A small helical binder for a DUF1330 protein, one swap at a time

The target is a DUF1330 domain-containing protein from a gammaproteobacterium, a compact protein whose family name simply means "domain of unknown function".

Target sequence: MSILLVAIMQVKDGEKLAEYRKVVGPMVRARGGELVVKAKKQEDLKGISDDGDLLIFRFADEATFRSWWDSPEYAELIPLRDAGSSGVFTLYTE

The site lies mostly on two helical stretches of the target. One runs from K16 to R31, with G32 in the loop just after it; the other runs from E73 to L80. The surface is mixed. V23, P26, M27, A30, L77 and L80 offer greasy contact, K16, K22, R29 and R31 carry positive charge, and E19, E73 and E76 carry negative charge. A binder here has to satisfy both characters at once.

The starting design is a 94-residue minibinder made of three helices. Helices 2 and 3 face the target, while helix 1 sits behind them.

Starting binder sequence: DSSDEDKEIIARIIKAAMRLVKRLLKKNKKEKKKEKDKDEESKKVINAKSKMLKEIYSSLTSLSRRLESASPEEIESILAELLNLLDIIIMLLN

In silico complex, binder last:
């Protein structure tokens, strides 16, 4: 079953977030993931959700996702991610 | 034979991609040496890009070997893998 990583991200430092995304984008692709949605929140139709950018990545399975998410290479970029953004990352099964 | 023509075209693309990856690796090495006072985050970004490029070069080498004796079905698979690697290389160009 496919895995979806759903990220809601708020910008703290636009230059640092852009730098992070320029490296993480190809890193995710190299580990078998694909960015399938990038969107901005428009409005809440029912209930209240966090503001921010919506990103959805698809991976073929959890092992493929973990090969990136748990990698030492990605771990070294987490300080840059957190300097550039805040947010919530959630894993879904498709 | 159209299969032999496809192999020749694909082999030329693989060789061009390998040359491009080598040039990007040299560029990153020069940039890292010149950035004595770069912050730690910038050095980690350069290192991550270089590691991905080395992995891509290894993958391109493997594709070149597999192509030599590939069946028509294997050629299609090799081409799909090559196109994915090219996309990643392009993402790393910024």
């Amino acid at each position: 079953m496919s895995i979806l990583l759903v990220a809601i991200m708020q910008v703290k430092d636009g230059e640092k977030l852009a730098e992070y995304r320029k490296v993480v984008g190809p890193m995710v692709r190299a580990r078998g993931g694909e960015l399938v949605v990038k969107a901005k929140k428009q409005e809440d139709l029912k209930g209240i959700s966090d503001d921010g950018d919506l990103l959805i990545f698809r991976f073929a399975d959890e092992a493929t996702f973990r090969s990136w998410w748990d990698s030492p290479e990605y771990a070294e970029l987490i300080p840059l991610r957190d300097a550039g953004s805040s947010g919530v990352f959630t894993l879904y099964t498709e | 034979d159209s299969s032999d023509e496809d192999k020749e075209i694909i082999a030329r693309i693989i060789k061009a991609a390998m040359r491009l990856v080598k040039r990007l690796l040299k560029k990153n090495k020069k940039e890292k040496k010149k950035e004595k006072d770069k912050d730690e985050e910038s050095k980690k970004v350069i290192n991550a890009k270089s590691k991905m490029l080395k992995e891509i070069y290894s993958s391109l080498t493997s594709l070149s070997r597999r192509l030599e004796s590939a069946s028509p079905e294997e050629i299609e698979s090799i081409l799909a893998e090559l196109l994915n690697l090219l996309d990643i290389i392009i993402m790393l160009l910024n």

Every structure and binding effect described here is computed, not measured in a laboratory. Each variant is compared with the baseline, meaning the best design so far.

Q: What happens with A11→L? A11 sits on the binder's helix 1 and has no lasting contact with the target.

A: The predicted effect is neutral, so the starting design remains the baseline. L11 doesn't reach the target either. A larger greasy side chain probably has little to offer binding from a position that faces away from the site.

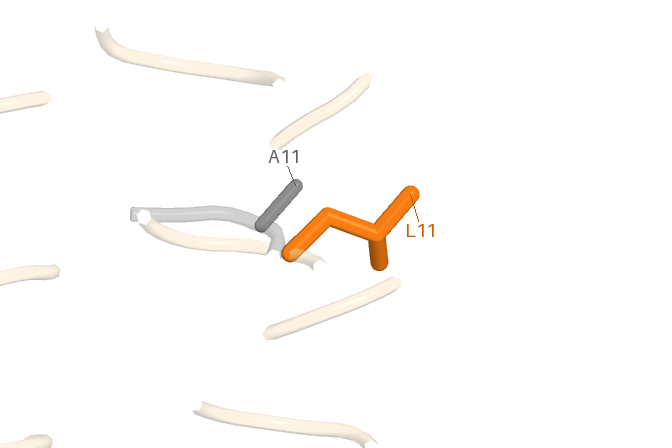
The swap A11→L, with the old side chain in gray and the new one in orange; no target residue (blue) is close enough to be drawn. The close-ups each come from a single predicted structure, whose polar contacts are dashed; a bond that most other predictions lack is treated as absent in the text.

Q: Does the kind of positive charge matter at K51→R? On helix 2, the binder's K51 lies against the target's E73 and forms a salt bridge with it.

A: By the model, this variant is about as likely to bind as the baseline, which stays. R51 pairs with the target's E76 instead of E73, and the binder's V45 loses its touch on E19. With two acids close by, either positive side chain can probably find a partner.

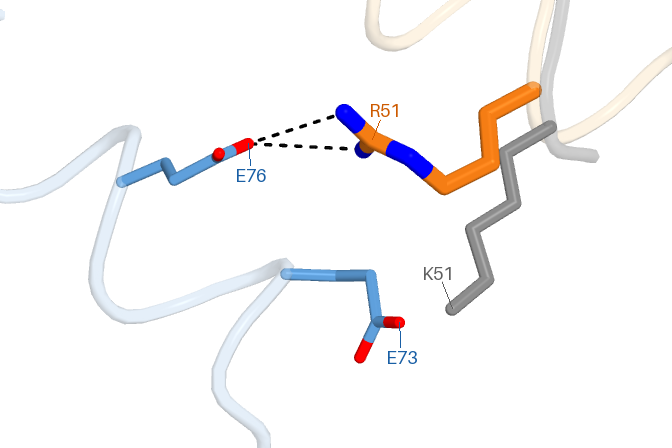
The swap K51→R near target residues E73 and E76.

Q: How does the triple swap K44→A/K51→F/L92→F fare? On helix 2, K44 rests on the target's E76 and K51 pairs with E73. On helix 3, L92 sits against P26.

A: Predicted affinity is essentially unchanged, and the baseline holds. A44 still meets E76, F51 still touches E73 without the salt bridge, and F92 stays on P26, while the binder's M52 loses P26. Gains and losses may cancel here, but the variant can't separate them.

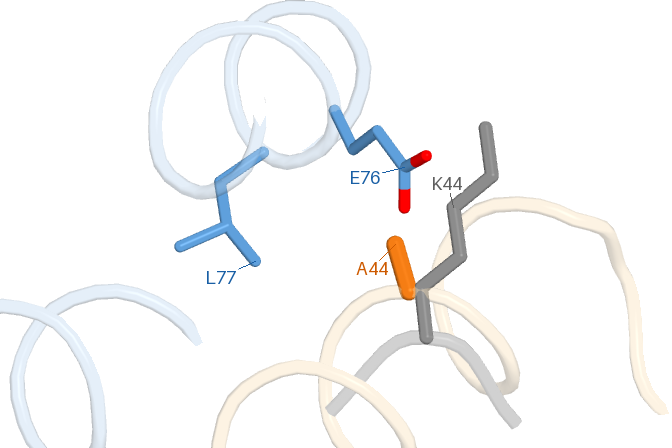
The swap K44→A near target residues E76 and L77.

Q: What do S42→N/V45→Y/D87→Q do together? S42 grazes the target's E19, V45 nestles against E19 and V23, and D87, on helix 3, forms a salt bridge with R29.

A: The modelled interface deteriorates sharply, and the baseline stays. The model no longer settles on a reliable placement, so there are no new contacts to read. Y45 is much bulkier than valine and Q87 gives up the charge that paired with R29; either could contribute, but neither is tested alone.

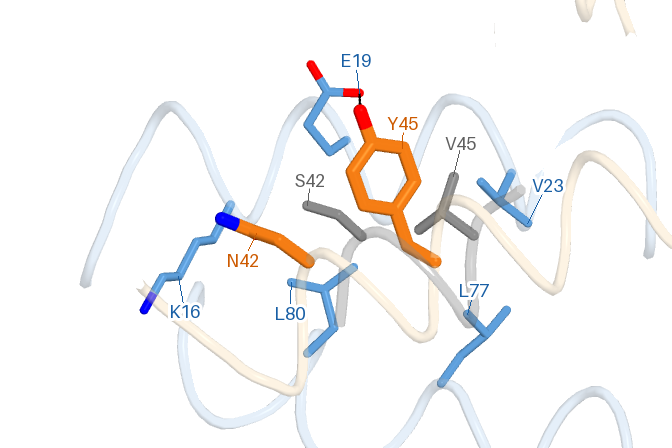
The swaps V45→Y and S42→N near target residues K16, E19, V23, L77 and L80.

Q: And S42→K/K44→L/M52→L, all on helix 2? S42 grazes the target's E19, K44 lies on E76, and M52 covers P26 and M27.

A: This combination is computed to be favorable, by a clear margin, and becomes the new baseline. L52 keeps both P26 and M27, L44 makes only light contact with E76 and L77, and K42 has no lasting contact. Elsewhere, the binder's E41 now also lies against K16, and E55 gains a salt bridge with R31. The extra charge pairing may help, though the credit can't be divided among the three swaps.

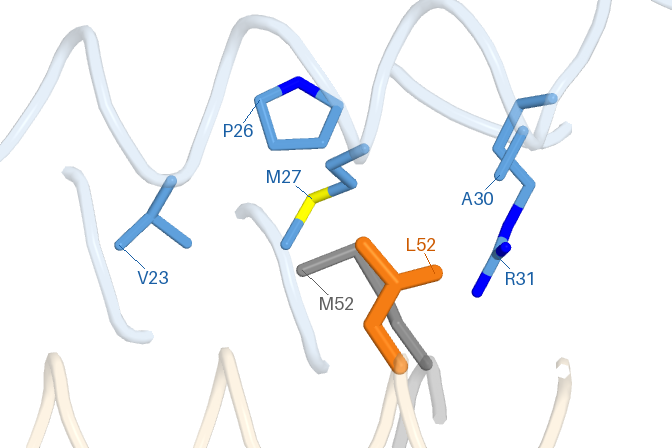
The swap M52→L near target residues V23, P26, M27, A30 and R31.

Q: Could an aromatic ring serve in the same place, with L52→Y? In the baseline, L52 covers the target's P26 and M27.

A: This variant is far less likely to bind, by the model, and the baseline is kept. No dependable placement emerges, so its contacts can't be described. As the only swap made, it points to position 52 itself: tyrosine is probably too large or too polar for this greasy spot.

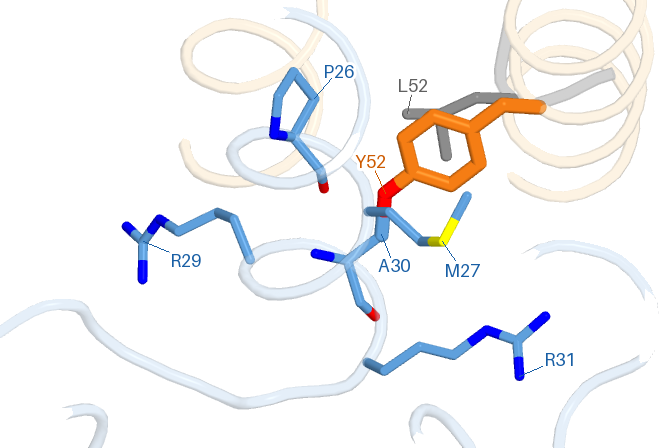
The swap L52→Y near target residues P26, M27, R29, A30 and R31.

Q: Does a negative charge at the tail help, with N94→D? N94, in the loop at the binder's end, makes only slight contact with the target's K22.

A: The predicted effect is close to nil, and the baseline stays. D94 has the same light touch on K22. Opposite charges attract, but the contact is probably too slight for that to count.

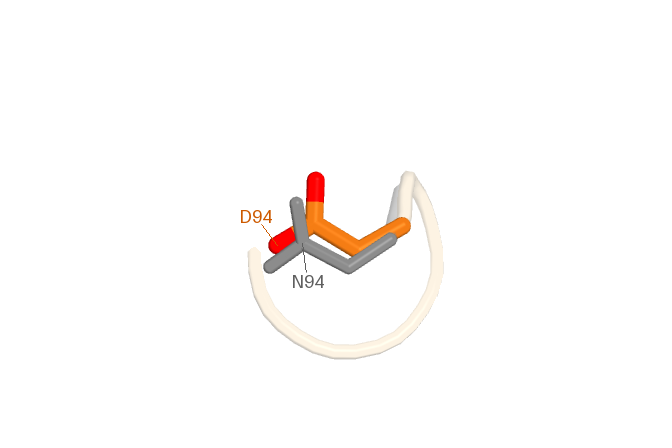
The swap N94→D, with no target residue close enough to be drawn.

Q: What does A48→L change? A48, in the middle of helix 2, rests against the target's L77.

A: The modelled interface improves clearly, and L48 enters the baseline. The new side chain keeps L77 and adds E73, while the binder's K49 comes to rest on K22. Leucine offers more greasy surface than alanine, which likely suits L77, and here no other swap shares the credit.

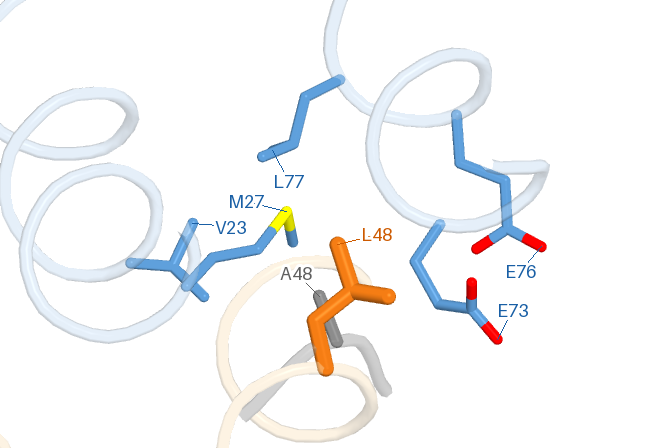
The swap A48→L near target residues V23, M27, E73, E76 and L77.

Q: What if a side chain is trimmed instead, with I88→A? I88, on helix 3, sits against the target's R29 and A30.

A: Predicted affinity is clearly higher, and this variant becomes the baseline. A88 touches P26 as well as R29 and A30. Around it, the binder's I56 gains A30, L48 gains E76, and K51 moves its salt bridge from E73 to E76, though K49 loses K22. A smaller side chain probably fits this stretch better than a bulky one.

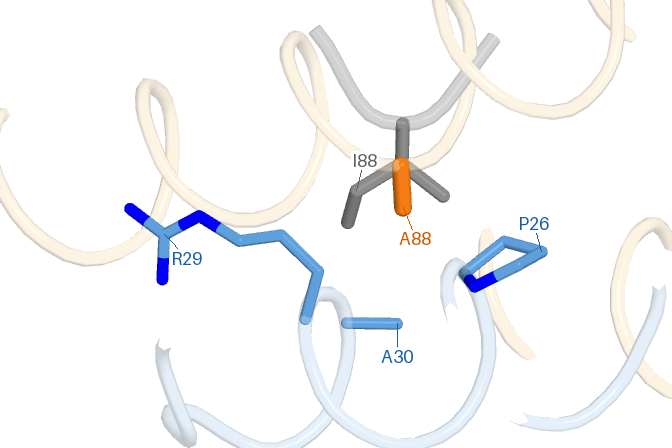
The swap I88→A near target residues P26, R29 and A30.

Q: How do E8→A/L20→K/E41→D/M91→E behave as a set? E8 and L20, on helix 1, have no lasting contact. E41 pairs with the target's K16 and touches L80, and M91, on helix 3, covers G25, P26 and R29.

A: This set is computed to be unfavorable, and the baseline stands. D41 keeps K16 and L80, and E91 even gains a salt bridge with R29, but it loses G25, and the binder's N84 loses R29. K42 now touches E19. One possible reason is that a charged side chain suits the greasy P26 poorly, though four swaps came together.

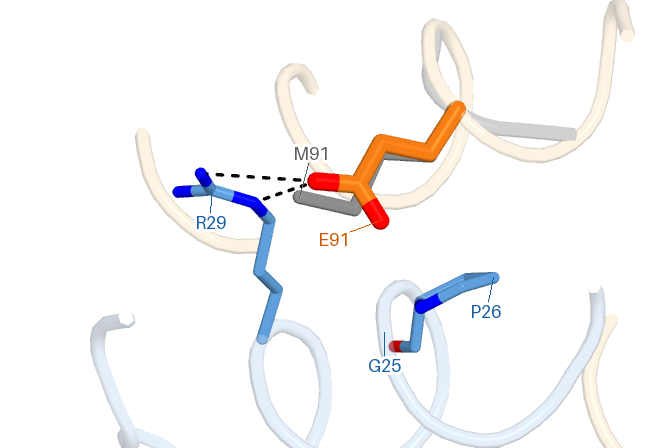
The swap M91→E near target residues G25, P26 and R29.

Q: What comes of A16→R/E73→K/L85→F, all in the binder? A16 and the binder's own E73 have no lasting contact with the target, while L85, on helix 3, lies against the target's A30.

A: The model sees no real difference, so the baseline is unchanged. F85 keeps A30, and the other two new residues still make no lasting contact. K51 moves its salt bridge back to the target's E73, and A88 loses R29. Phenylalanine is greasy like leucine, which may be why it is tolerated beside A30.

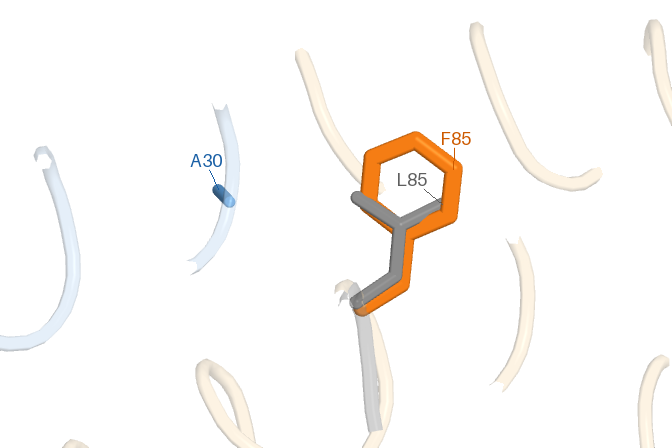
The swap L85→F near target residue A30.

Q: Does A11→L look different on the improved baseline? A11 still has no lasting contact with the target.

A: Once again, the predicted effect is flat and the baseline stays. L11 makes no lasting contact either, which fits a position away from the interface.

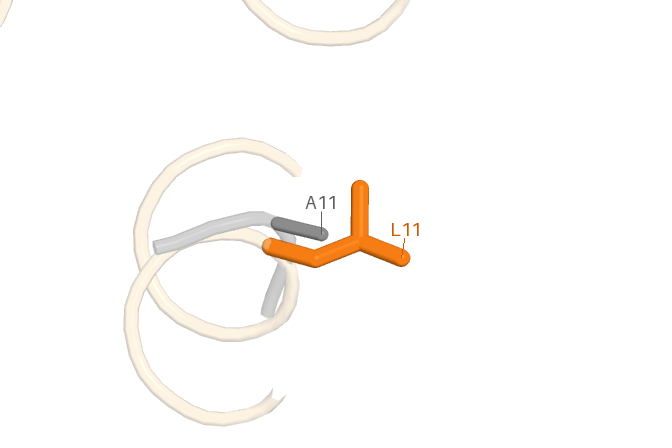
The swap A11→L, with no target residue close enough to be drawn.

Q: What happens with E41→Q/E55→V/I56→E/L92→Q? E41 pairs with the target's K16 and touches L80, E55 pairs with R31, I56 sits on A30, and L92 sits on P26.

A: The variant is less likely to bind, by the model, and isn't carried forward. Q41 keeps K16 and L80 without the salt bridge, V55 only brushes E73, E56 only grazes P26 and A30, and Q92 stays on P26. V45 also loses V23. Two salt bridges vanish and greasy residues turn polar, a plausible cause that can't be pinned to one swap.

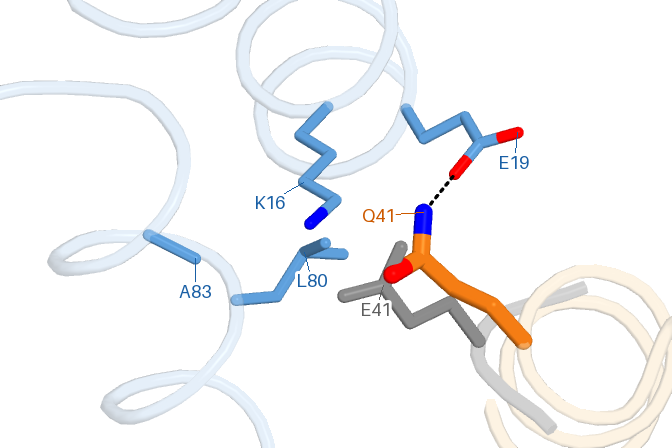
The swap E41→Q near target residues K16, E19, L80 and A83.

Q: And K42→A/I56→P/L92→E? K42 has no lasting contact in the baseline, I56 touches the target's A30, and L92 touches P26.

A: Predicted affinity is far lower, and the baseline remains. The model finds no trustworthy placement, so nothing can be said about new contacts. Proline tends to disrupt helices, and position 56 is in one, so P56 is a reasonable suspect, but not an isolated one.

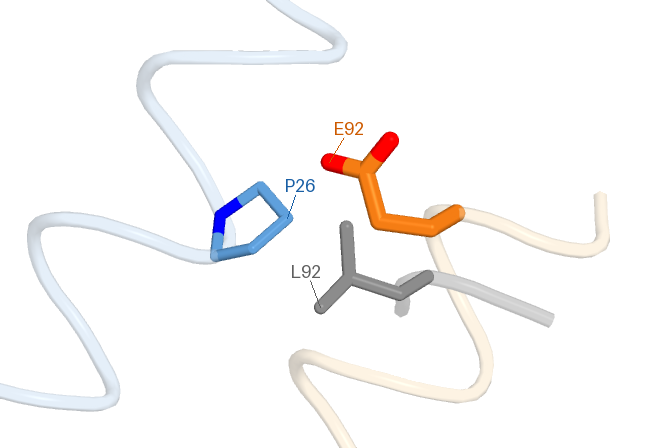
The swap L92→E near target residue P26.

Q: Is the charge at K54→A needed? K54 is on helix 2 but has no lasting contact with the target.

A: Apparently not: the predicted effect is negligible, and the baseline stays. A54 makes no lasting contact either, so the model gives this side chain little role in binding.

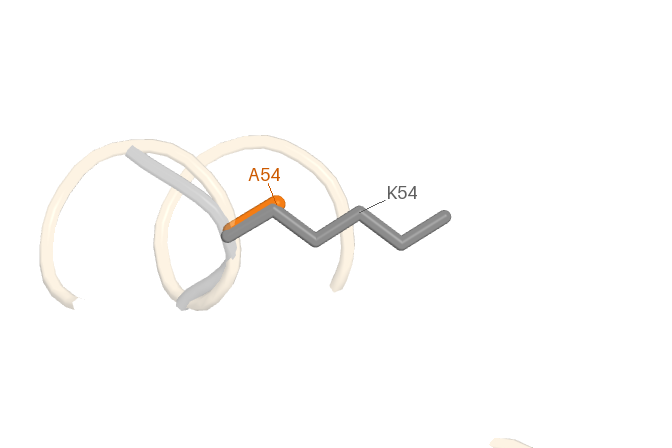
The swap K54→A, with no target residue close enough to be drawn.

Q: How does helix 3 take L85→Q/A88→Q/M91→L? L85 touches the target's A30, A88 touches P26, R29 and A30, and M91 covers G25, P26 and R29.

A: The predicted effect is strongly negative, and the baseline is kept. Q85 loses A30, Q88 loses P26, and L91 loses G25. On helix 2, I56 also loses A30, and K51 returns to E73. Polar glutamines probably suit this greasy stretch poorly, although the three swaps can't be told apart.

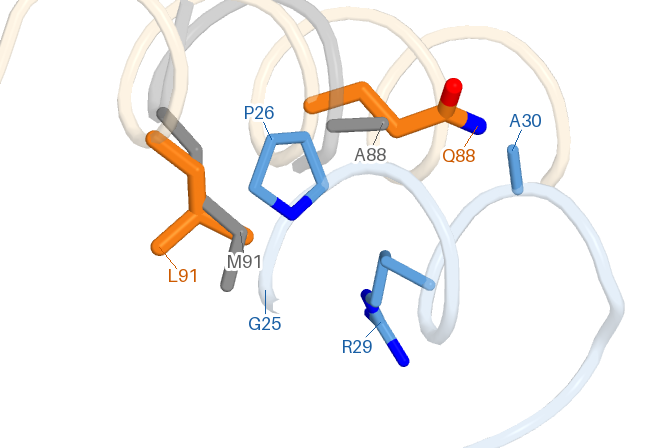
The swaps M91→L and A88→Q near target residues G25, P26, R29 and A30.

Q: Would a ring without tyrosine's hydroxyl work, with L52→F? L52 still covers the target's P26 and M27.

A: The modelled interface deteriorates badly, and leucine stays in the baseline. F52 keeps P26 and M27 and even adds A30, but its surroundings suffer: the binder's E55 loses its salt bridge with R31 and ends up near the like-charged E73 of the target, and I56 loses A30. Bulk is the likely problem, since this ring is fully greasy.

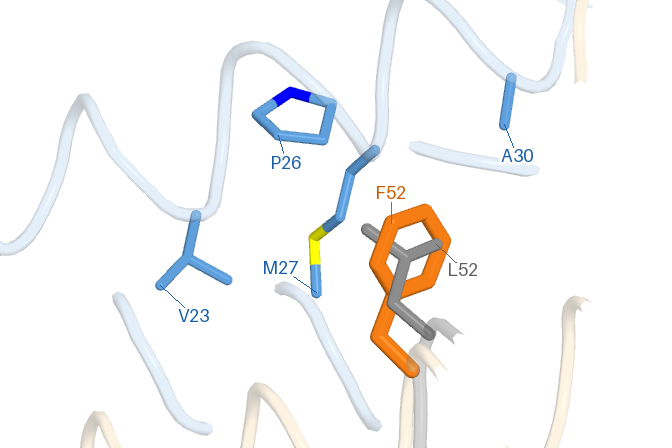
The swap L52→F near target residues V23, P26, M27 and A30.

Q: Finally, what do E41→T/K49→L/K54→A/D87→E do together? E41 pairs with the target's K16 and touches L80, K49 lies on V23, K54 has no lasting contact, and D87 pairs with R29.

A: This variant is clearly more likely to bind, by the model, and becomes the baseline. T41 gives up K16 but touches E19 and L80, L49 stays on V23, and E87 still touches R29 without a listed salt bridge. K42 gains a salt bridge with E19. A greasy leucine beside V23 is a plausible help, but the credit belongs to the set.

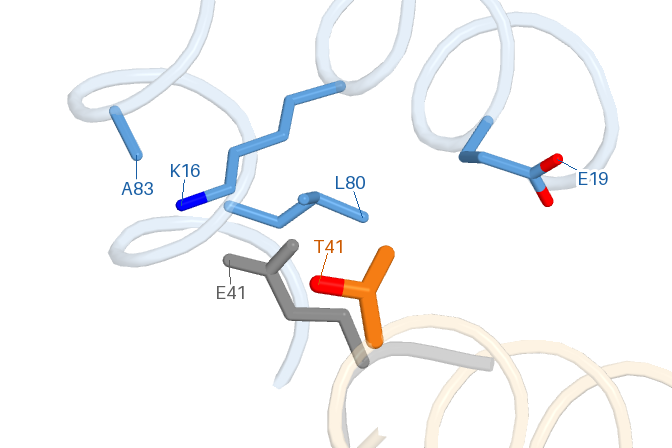
The swap E41→T near target residues K16, E19, L80 and A83.

That last variant is the best design overall, with a predicted improvement over the start that is large.

Final binder sequence: DSSDEDKEIIARIIKAAMRLVKRLLKKNKKEKKKEKDKDETKKLVINLLSKLLAEIYSSLTSLSRRLESASPEEIESILAELLNLLEAIIMLLN

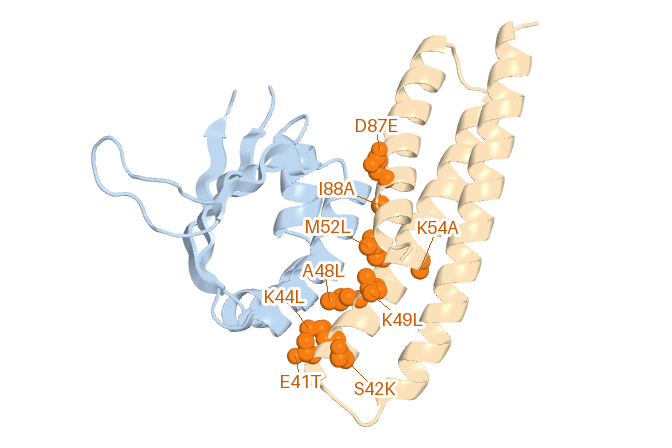
The whole final complex, with the target in pale blue, the binder in pale orange, and the side chains that differ from the start shown as orange spheres.

What does this target want from a binder? The predictions favor a greasy core on helix 2, edged with charge. Position 52 wants leucine against P26 and M27, and both aromatic rings tried there alone are strongly disfavored. Position 48 gains from leucine over alanine beside L77. Leucine at 49, facing V23, appears only in a favorable set, so its own value is less certain.

On helix 3, position 88 favors a small alanine near P26, R29 and A30. Positions 85 and 92 seem to want greasy side chains against A30 and P26: phenylalanine is tolerated at each, while the sets that put polar or charged residues there do worse. Methionine at 91 is the safest choice, since both sets that replace it lose ground. Isoleucine at 56 and valine at 45 also look worth keeping, on similarly shared evidence.

Around this core, charges should face their opposites. A positive residue at 51 can pair with E73 or E76, K42 can reach E19, and E55 can reach R31. Not every salt bridge is essential, because the final design does without the one between E41 and K16. What to avoid is bulk at 52, polar groups against the greasy patch, and effort spent on positions such as 11 and 54, where the model sees no lasting contact and little effect.